Designing a nanobody against an Aminobacter DUF1344 protein

The target was a DUF1344 domain-containing protein from Aminobacter, and the sequence used may represent just one domain of it. Its binding site lay mostly on β-strands, with neighboring loops at the margins. The binder was a 125-residue nanobody. All structures and changes in binding described here came from computation, not from experiment.

Target sequence: MRTLIITLAASLLSGSAWSASVEGVVKEYIRHTQVIVLIDGNLYAVPLDVAIPTELEPGAQVLITTDGRDATKVTAVALARK

Starting nanobody: QVQLVESGGGLVQTGGSLRLSCAASGRTISNYIMGWFRQAPGKEREFVSSISRSGGLTFYANSVKGRFTISRDNAKNTVYLQMNSLKAEDTAVYYCAAARVISGYVDDPEQYDYWGQGTQVTVSS

Modelled complex:
Amino acid sequence: MRTLIITLAASLLSGSAWSASVEGVVKEYIRHTQVIVLIDGNLYAVPLDVAIPTELEPGAQVLITTDGRDATKVTAVALARK
Amino acid sequence: QVQLVESGGGLVQTGGSLRLSCAASGRTISNYIMGWFRQAPGKEREFVSSISRSGGLTFYANSVKGRFTISRDNAKNTVYLQMNSLKAEDTAVYYCAAARVISGYVDDPEQYDYWGQGTQVTVSS
């Protein structure tokens, strides 16, 4: 008889160098708060220390990198030049 | 730790087609943004195309839109560039490149961490 021990979550969080990728099309970019709204309705707040290309406009294809432990924490934004 | 080897280059007439391949080894490319760049003699290296980690987004330089198609097969650890309607100005050495994360522009070669040795494409009239 063995007690089930849940140990996996802390190990994954502590050992994670992982990032997650979000791929989408910009619906709106709210510059004053640095919020990217994608056409699917999801919102991504971009921290001030993350570079944002000037071509971040409605209709742009964008690659958003988030922390693998926290999908709301944006760590990078990329797109193509016009 | 990622090695990239391009193949499929050669001599082709204007209006012809070529398919370039970029075989990766060392690590799977499933977590990498992949790109193609080219460099003609005496010119700066220029962006051609890139593809997101999933393949869901593709990017093209204006000079190749509608003629070139980037694709990836993660199971084969390979990226492709289908080049149609080739022109003399497409003559260059083509390089495959890989980036784990890009912050800024996908057309910026400084964002790419790994590069192949290149394959020559020559388009003659």
């Amino acid at each position: 008889m063995r007690t089930l021990i849940i140990t996996l979550a802390a190990s994954l969080l502590s050992g994670s160098a992982w990032s997650a990728s979000v791929e989408g099309v910009v619906k709106e970019y709210i510059r004053h708060t640095q919020v990217i709204v994608l056409i699917d309705g999801n919102l991504y707040a971009v921290p001030l220390d993350v570079a944002i290309p000037t071509e971040l406009e409605p209709g742009a294809q964008v690659l958003i990198t988030t922390d693998g432990r926290d999908a709301t924490k944006v760590t990078a934004v990329a797109l193509a030049r016009k | 730790q990622v090695q990239l080897v391009e193949s499929g280059g050669g001599l082709v007439q204007t209006g012809g087609s070529l398919r370039l391949s970029c075989a990766a080894s060392g690590r799977t490319i499933s977590n990498y943004i992949m790109g193609w760049f080219r460099q003609a003699p005496g010119k700066e290296r220029e962006f051609v195309s890139s593809i997101s980690r999933s393949g869901g987004l593709t990017f093209y330089a204006n000079s190749v839109k509608g003629r070139f198609t980037i694709s990836r097969d993660n199971a084969k650890n390979t990226v492709y560039l289908q080049m149609n309607s080739l022109k003399a100005e497409d003559t260059a050495v083509y390089y495959c490149a890989a980036a784990r994360v890009i912050s800024g522009y996908v057309d910026d070669p400084e964002q790419y961490d790994y590069w192949g040795q290149g394959t020559q494409v020559t388009v003659s009239s």

Residues are numbered sequentially along each chain, not by an antibody numbering scheme. The nanobody's CDR2 loop faced the target's S21, E23 and Q61, while CDR3 ran along target residues V77 to R81, pairing backbone to backbone with the strand there. Each mutant was compared with the parent sequence, meaning the best design up to that point.

The first mutation was S52I in CDR2, where the serine hydrogen-bonded to the target's E23 and rested against it. Introducing S52I greatly decreased the predicted affinity, and the mutant had no reliable binding pose. Isoleucine is larger than serine and cannot donate a side-chain hydrogen bond, so it probably crowded the glutamate while depriving it of a partner.

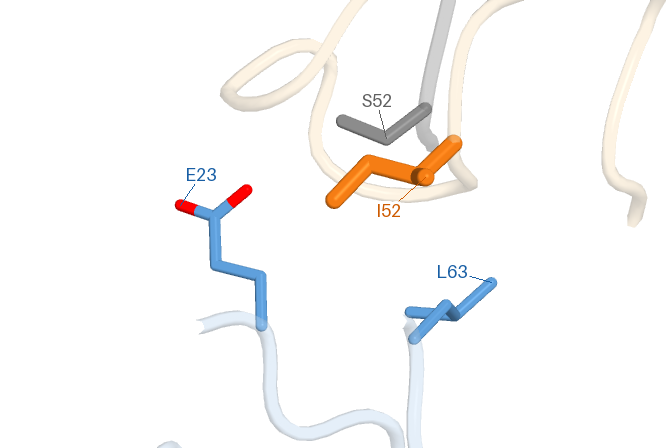
S52I near target residues E23 and L63, with the old side chain in gray, the new one in orange and the target's residues in blue. In every panel, a dashed line is a polar contact in that particular model; the text counts only contacts that most of the models share.

In CDR3, D107Y replaced an aspartate that lay against the target's R81 and formed a salt bridge with it. Per the model, binding moved sharply downward, and the complex could not be placed with confidence. Tyrosine can stack on arginine, but here a ring was apparently no substitute for a compact negative charge.

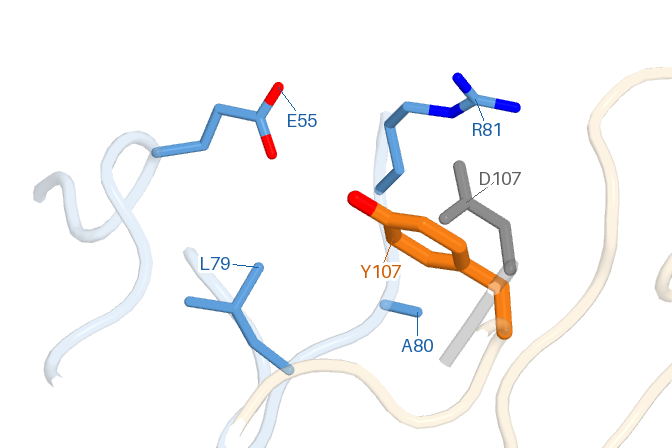
D107Y with target residues E55, L79, A80 and R81.

V101S put a small polar residue in place of a CDR3 valine that sat against the target's T65. I'd call V101S a loser for predicted binding. The serine still touched T65. Elsewhere, the binder's S52 reached target L63 and its Y105 gained hydrogen bonding to target T54, while its T58 lost a backbone hydrogen bond to target Q61. Serine probably covered T65 less well than valine's methyl groups had.

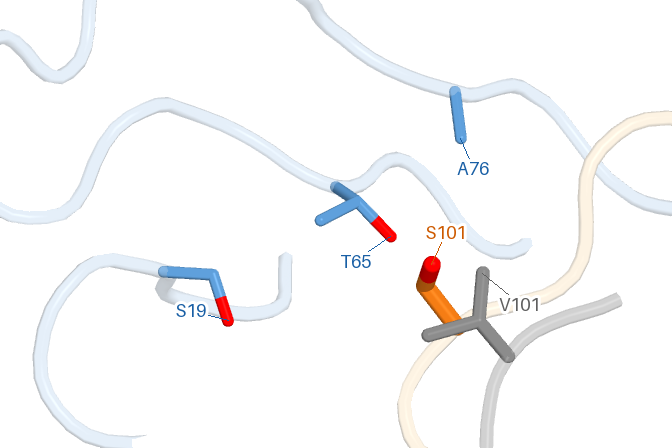
V101S with target residues S19, T65 and A76.

S103A removed the hydroxyl from a CDR3 serine that only grazed the target's A51, A76 and V77. This mutation left the predicted affinity essentially unchanged, and the parent sequence was kept. The alanine brushed A76, V77 and A78, and the binder's R53 picked up a hydrogen bond to target S21. The hydroxyl at position 103 seemed dispensable.

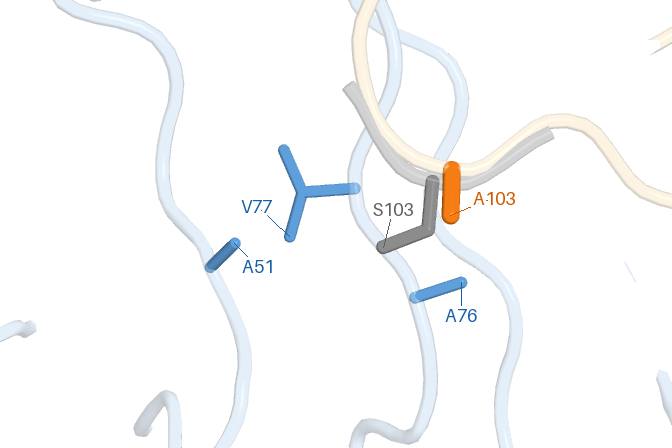
S103A with target residues A51, A76 and V77.

Back in CDR2, L57G stripped away a side chain that lay across the target's E23 and Q61. Modelled binding fell far below that of the parent sequence, and no trustworthy pose emerged. Glycine would leave that surface uncovered and make the loop more flexible, either of which could have contributed.

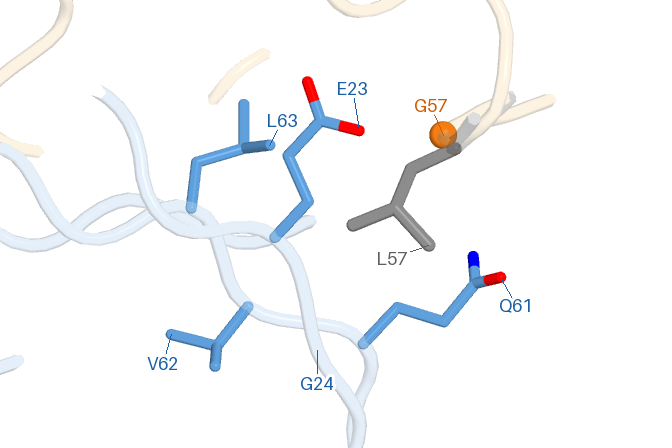
L57G, laid onto the parent's pose, with target residues E23, G24, Q61, V62 and L63.

L57Y exchanged the same leucine, over target E23 and Q61, for an aromatic ring bearing a hydroxyl. I'd call this one neutral in the prediction, and it was not adopted. The tyrosine kept both contacts and extended to the target's G24 and V25. The binder's S52 also met target L63, while T58 lost its backbone bond to Q61. There was evidently room for a ring, but the wider contact brought no net gain, perhaps because the hydroxyl found no partner.

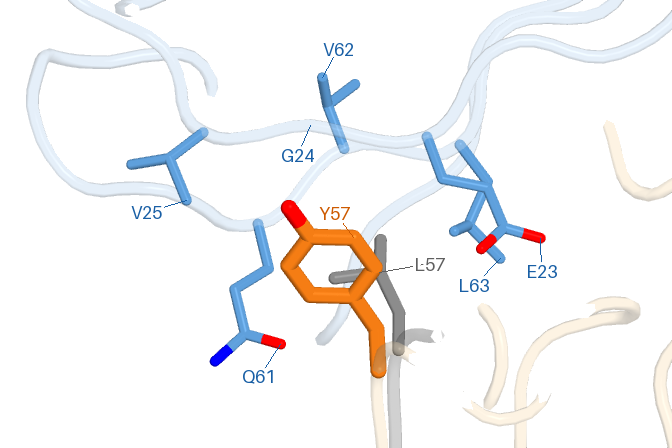
L57Y with target residues E23, G24, V25, Q61, V62 and L63.

I102A shortened a CDR3 isoleucine that rested on the target's A78. Introducing it decreased the computed affinity. The alanine made only glancing contact with target A76, V77 and A78. Because A78 offers just a methyl group, the binder probably had to supply the reach needed for a hydrophobic contact.

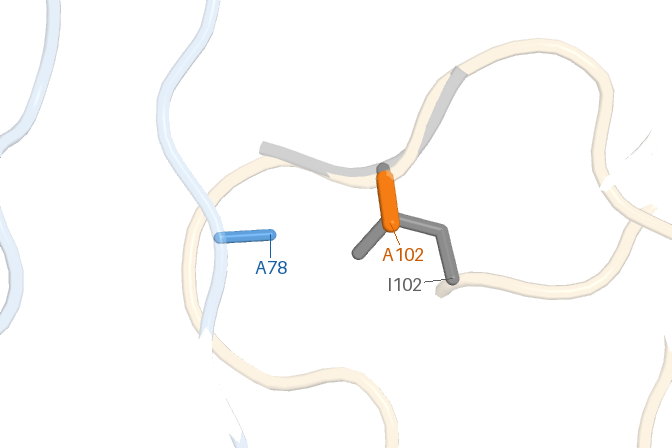
I102A with target residue A78.

V106A trimmed a CDR3 valine that hydrogen-bonded backbone to backbone with the target's L79 and nestled against L79 and A80. Per the model, binding dropped steeply, leaving no dependable pose. Alanine has the same backbone groups, so the loss pointed to the side chain. Valine's branched shape favors an extended strand, and it likely both steadied the pairing and buried nonpolar surface.

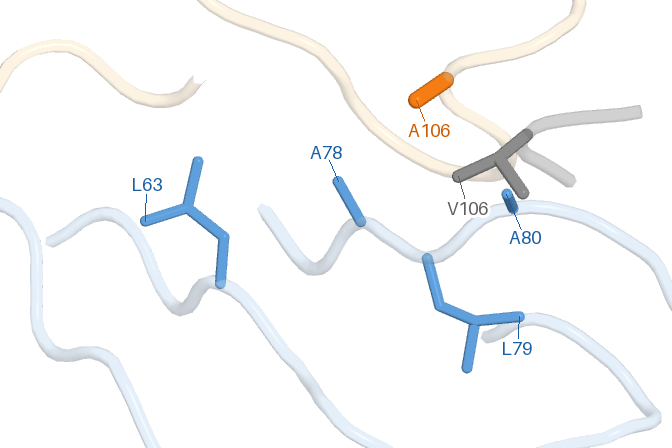
V106A with target residues L63, A78, L79 and A80.

T58L changed a CDR2 threonine whose contact with the target was a backbone hydrogen bond to Q61. For predicted binding, I'd call T58L neutral, so the threonine stayed. Leucine made the same bond, as might be expected when an interaction does not involve the side chain.

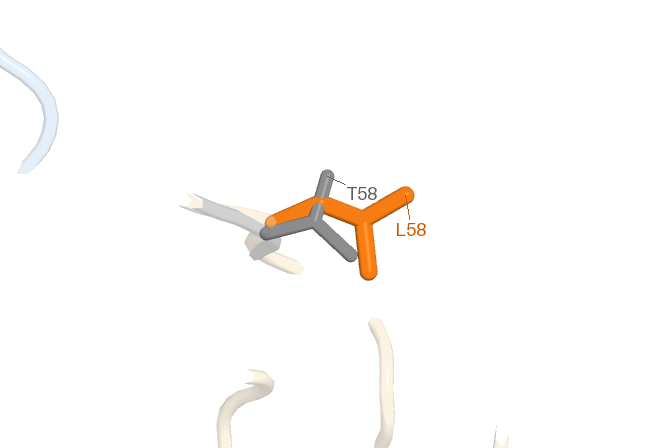
T58L, with no target residue close enough to be drawn.

Q111N shortened a CDR3 glutamine that had no persistent contact with the target. The expected affinity stayed about the same, and the mutation was not carried forward. Asparagine likewise stayed clear of the target, although the binder's D107 gained a hydrogen bond to the backbone of target R81. A conservative swap away from the interface probably had little to act on.

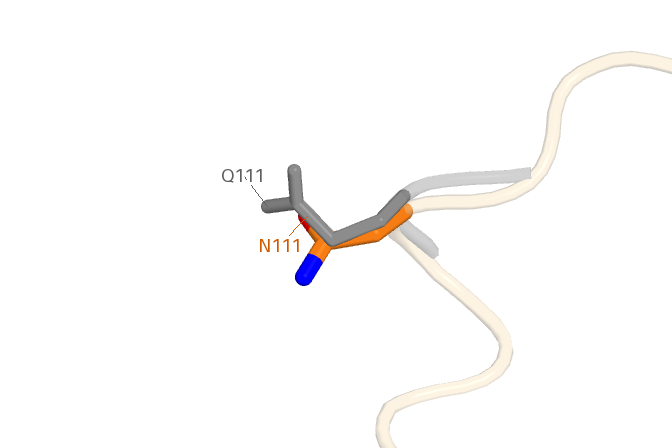
Q111N, with no target residue close enough to be drawn.

V101E placed a longer, negatively charged side chain where valine met the target's T65. Relative to the parent sequence, modelled binding moved downward. The glutamate touched target T65 and A76. The binder's R53, G56 and R100 made new contacts with target S19, E23 and W18, respectively, while T58 lost its bond to Q61. These additions did not translate into an advantage, possibly because it was costly to shield a charge from water without an opposite charge to meet it.

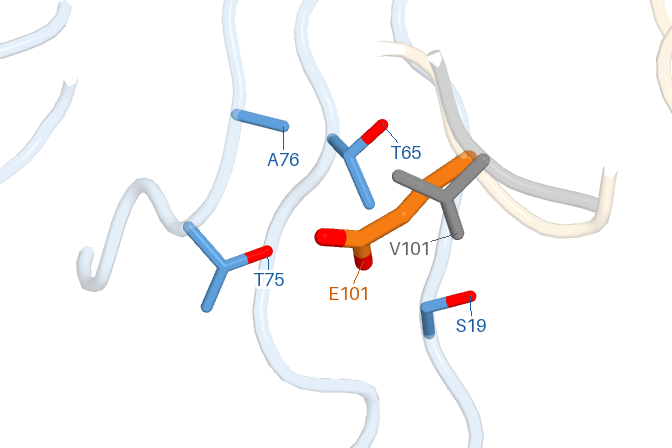
V101E with target residues S19, T65, T75 and A76.

S52H tested an imidazole ring in place of the CDR2 serine that touched and hydrogen-bonded to target E23. I'd call S52H a heavy loser in the model, which found no convincing pose for it. Histidine can donate a hydrogen bond, yet it failed as isoleucine had. Together, the two mutants suggested that this position had room only for a small side chain.

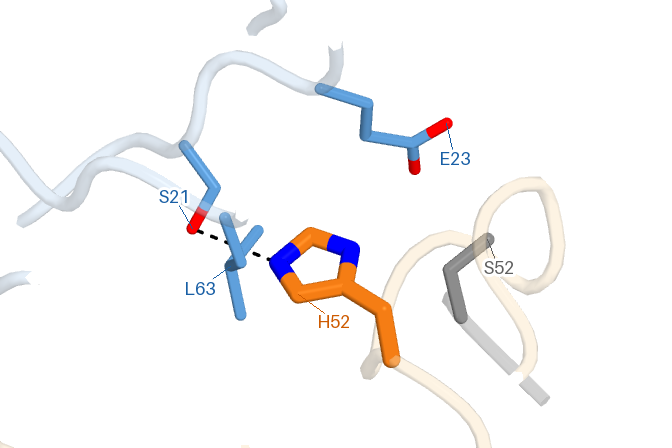
S52H with target residues S21, E23 and L63.

R53K kept the positive charge of a CDR2 arginine that leaned on the target's S21. Introducing R53K increased the predicted affinity, and this mutant became the parent sequence. The lysine stayed against S21, hydrogen-bonded to it and added a backbone hydrogen bond with target E23. Its slimmer tip may have let the loop settle more closely against the strand. The S21 bond was unlikely to be the whole explanation, since arginine had made one in the S103A mutant without benefit.

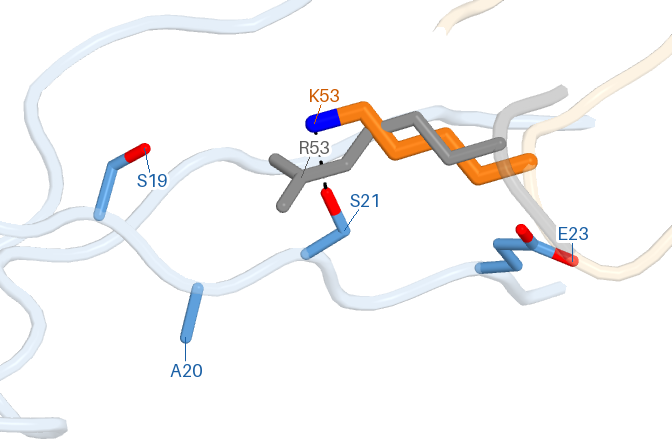
R53K with target residues S19, A20, S21 and E23.

On this new parent, Y105K replaced a CDR3 tyrosine that lay among the target's P53, E55, L79 and R81 and hydrogen-bonded to E55. Per the model, binding moved far downward, and the pose became uncertain. Lysine could in principle pair with E55, but it lacks the ring's broad surface and would bring a positive charge close to R81. The site seemed to need the ring's shape more than a counter-charge.

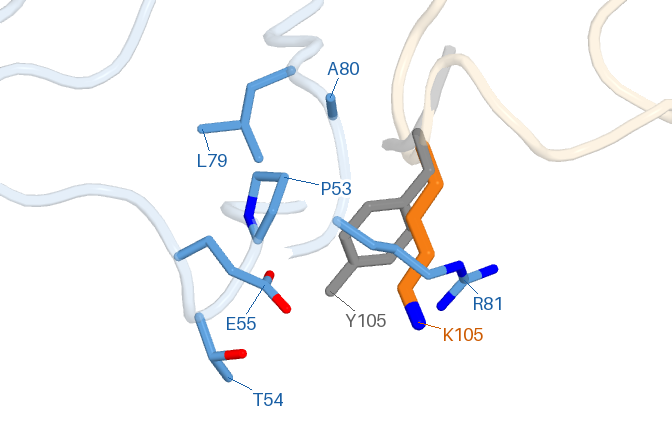
Y105K, laid onto the parent's pose, with target residues P53, T54, E55, L79, A80 and R81.

L57F returned to the CDR2 leucine covering target E23 and Q61, this time with a plain aromatic ring. I'd call L57F a winner for predicted binding, and it joined R53K in the parent sequence. The phenylalanine spread over the target's E23, G24, V25, Q61 and L63, a gain that apparently outweighed losing the T58 backbone bond to Q61. Tyrosine had covered much the same surface without reaching L63, so its hydroxyl may have hindered the fit. That comparison was imperfect, however, because tyrosine had been tested before R53K was introduced.

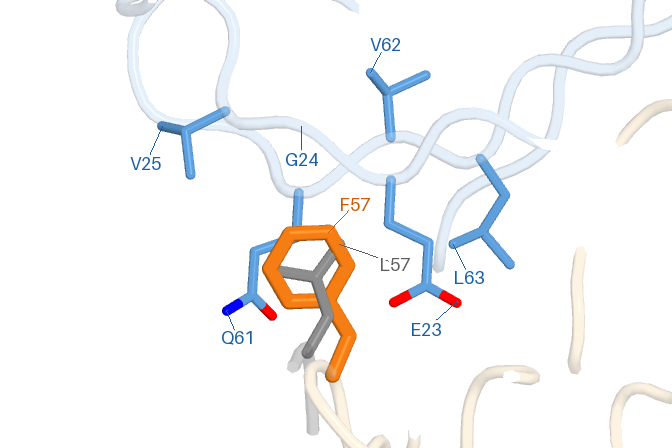
L57F with target residues E23, G24, V25, Q61, V62 and L63.

S103L put a bulky hydrophobic residue in place of the CDR3 serine that skimmed target A51, A76 and V77. It greatly decreased the computed affinity, and no pose could be assigned with confidence. Since alanine had been tolerated, size was the likely problem. A light contact need not mean spare room, and leucine may have disrupted the strand pairing that began next door at the binder's G104.

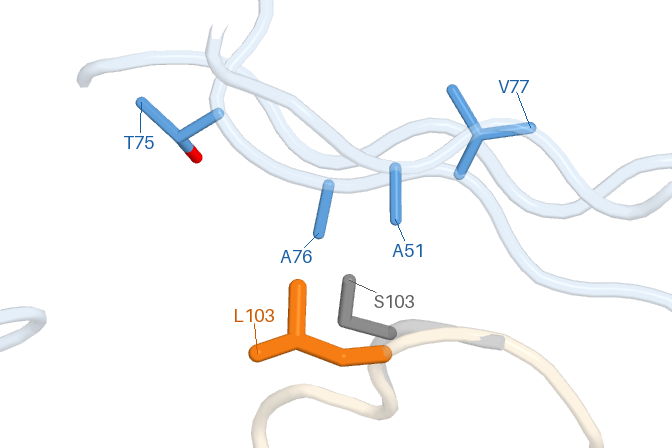
S103L with target residues A51, T75, A76 and V77.

F57S swapped the new CDR2 ring, which spanned target E23, G24, V25, Q61 and L63, for a small polar side chain. Modelled binding fell a long way below the parent's. The serine hydrogen-bonded to E23 and Q61 and still touched Q61, but the contacts with G24, V25 and L63 disappeared, as did the backbone bonds from the binder's K53 and S54 to E23. As with glycine, the likely cause was lost coverage, which new hydrogen bonds did not make up for.

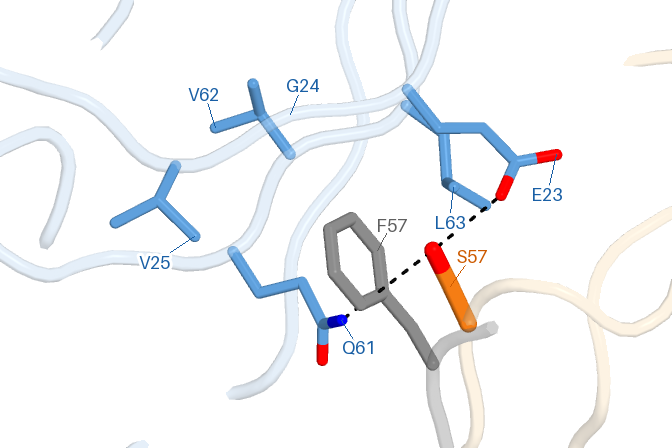
F57S with target residues E23, G24, V25, Q61, V62 and L63.

V101F enlarged the CDR3 valine resting on target T65. I'd call V101F a loser by the prediction, and the valine was retained. The ring touched T65 but found no additional partner. With serine, glutamate and phenylalanine all falling short, this spot seemed best suited to a compact nonpolar residue.

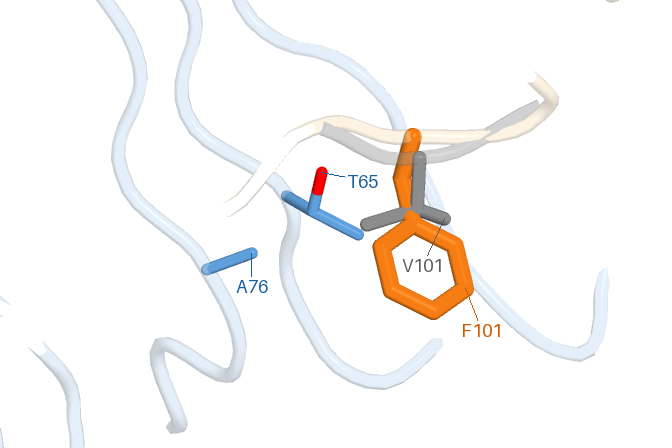
V101F with target residues T65 and A76.

The best design overall carried R53K and L57F, both in CDR2. It was predicted to bind better than the starting nanobody, with moderate confidence in the modelled interface.

Final nanobody: QVQLVESGGGLVQTGGSLRLSCAASGRTISNYIMGWFRQAPGKEREFVSSISKSGGFTFYANSVKGRFTISRDNAKNTVYLQMNSLKAEDTAVYYCAAARVISGYVDDPEQYDYWGQGTQVTVSS

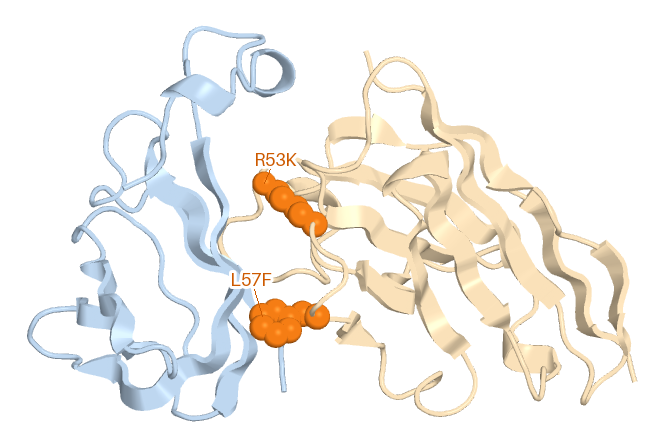
The whole final complex, with the target in pale blue, the nanobody in pale orange and the side chains that differ from the start as orange spheres.

The predictions favored a binder that gripped this target with both CDR2 and CDR3. In CDR2, they favored a small serine at 52, hydrogen-bonding to the target's E23 alongside the binder's S54, and lysine over arginine at 53, beside target S21. Position 57 needed a large, mostly nonpolar side chain, with phenylalanine the best of those tried for the patch formed by target E23, G24, V25, Q61 and L63. The binder's I33 and F59 also contributed contacts but were never varied.

In CDR3, the predictions favored preserving the backbone pairing of G104 and V106 with the target strand at V77 and L79. Around that pairing, they preferred valine at 101 against target T65, isoleucine at 102 against A78, a small residue at 103, tyrosine at 105 between the P53 to E55 loop and R81, branched valine at 106, and aspartate at 107 to pair with R81. The swaps at 58 and 111 made little difference. The changes to avoid were added bulk at 52 or 103, smaller side chains at 57, 102 or 106, polar or oversized residues at 101, and loss of the ring at 105 or the negative charge at 107.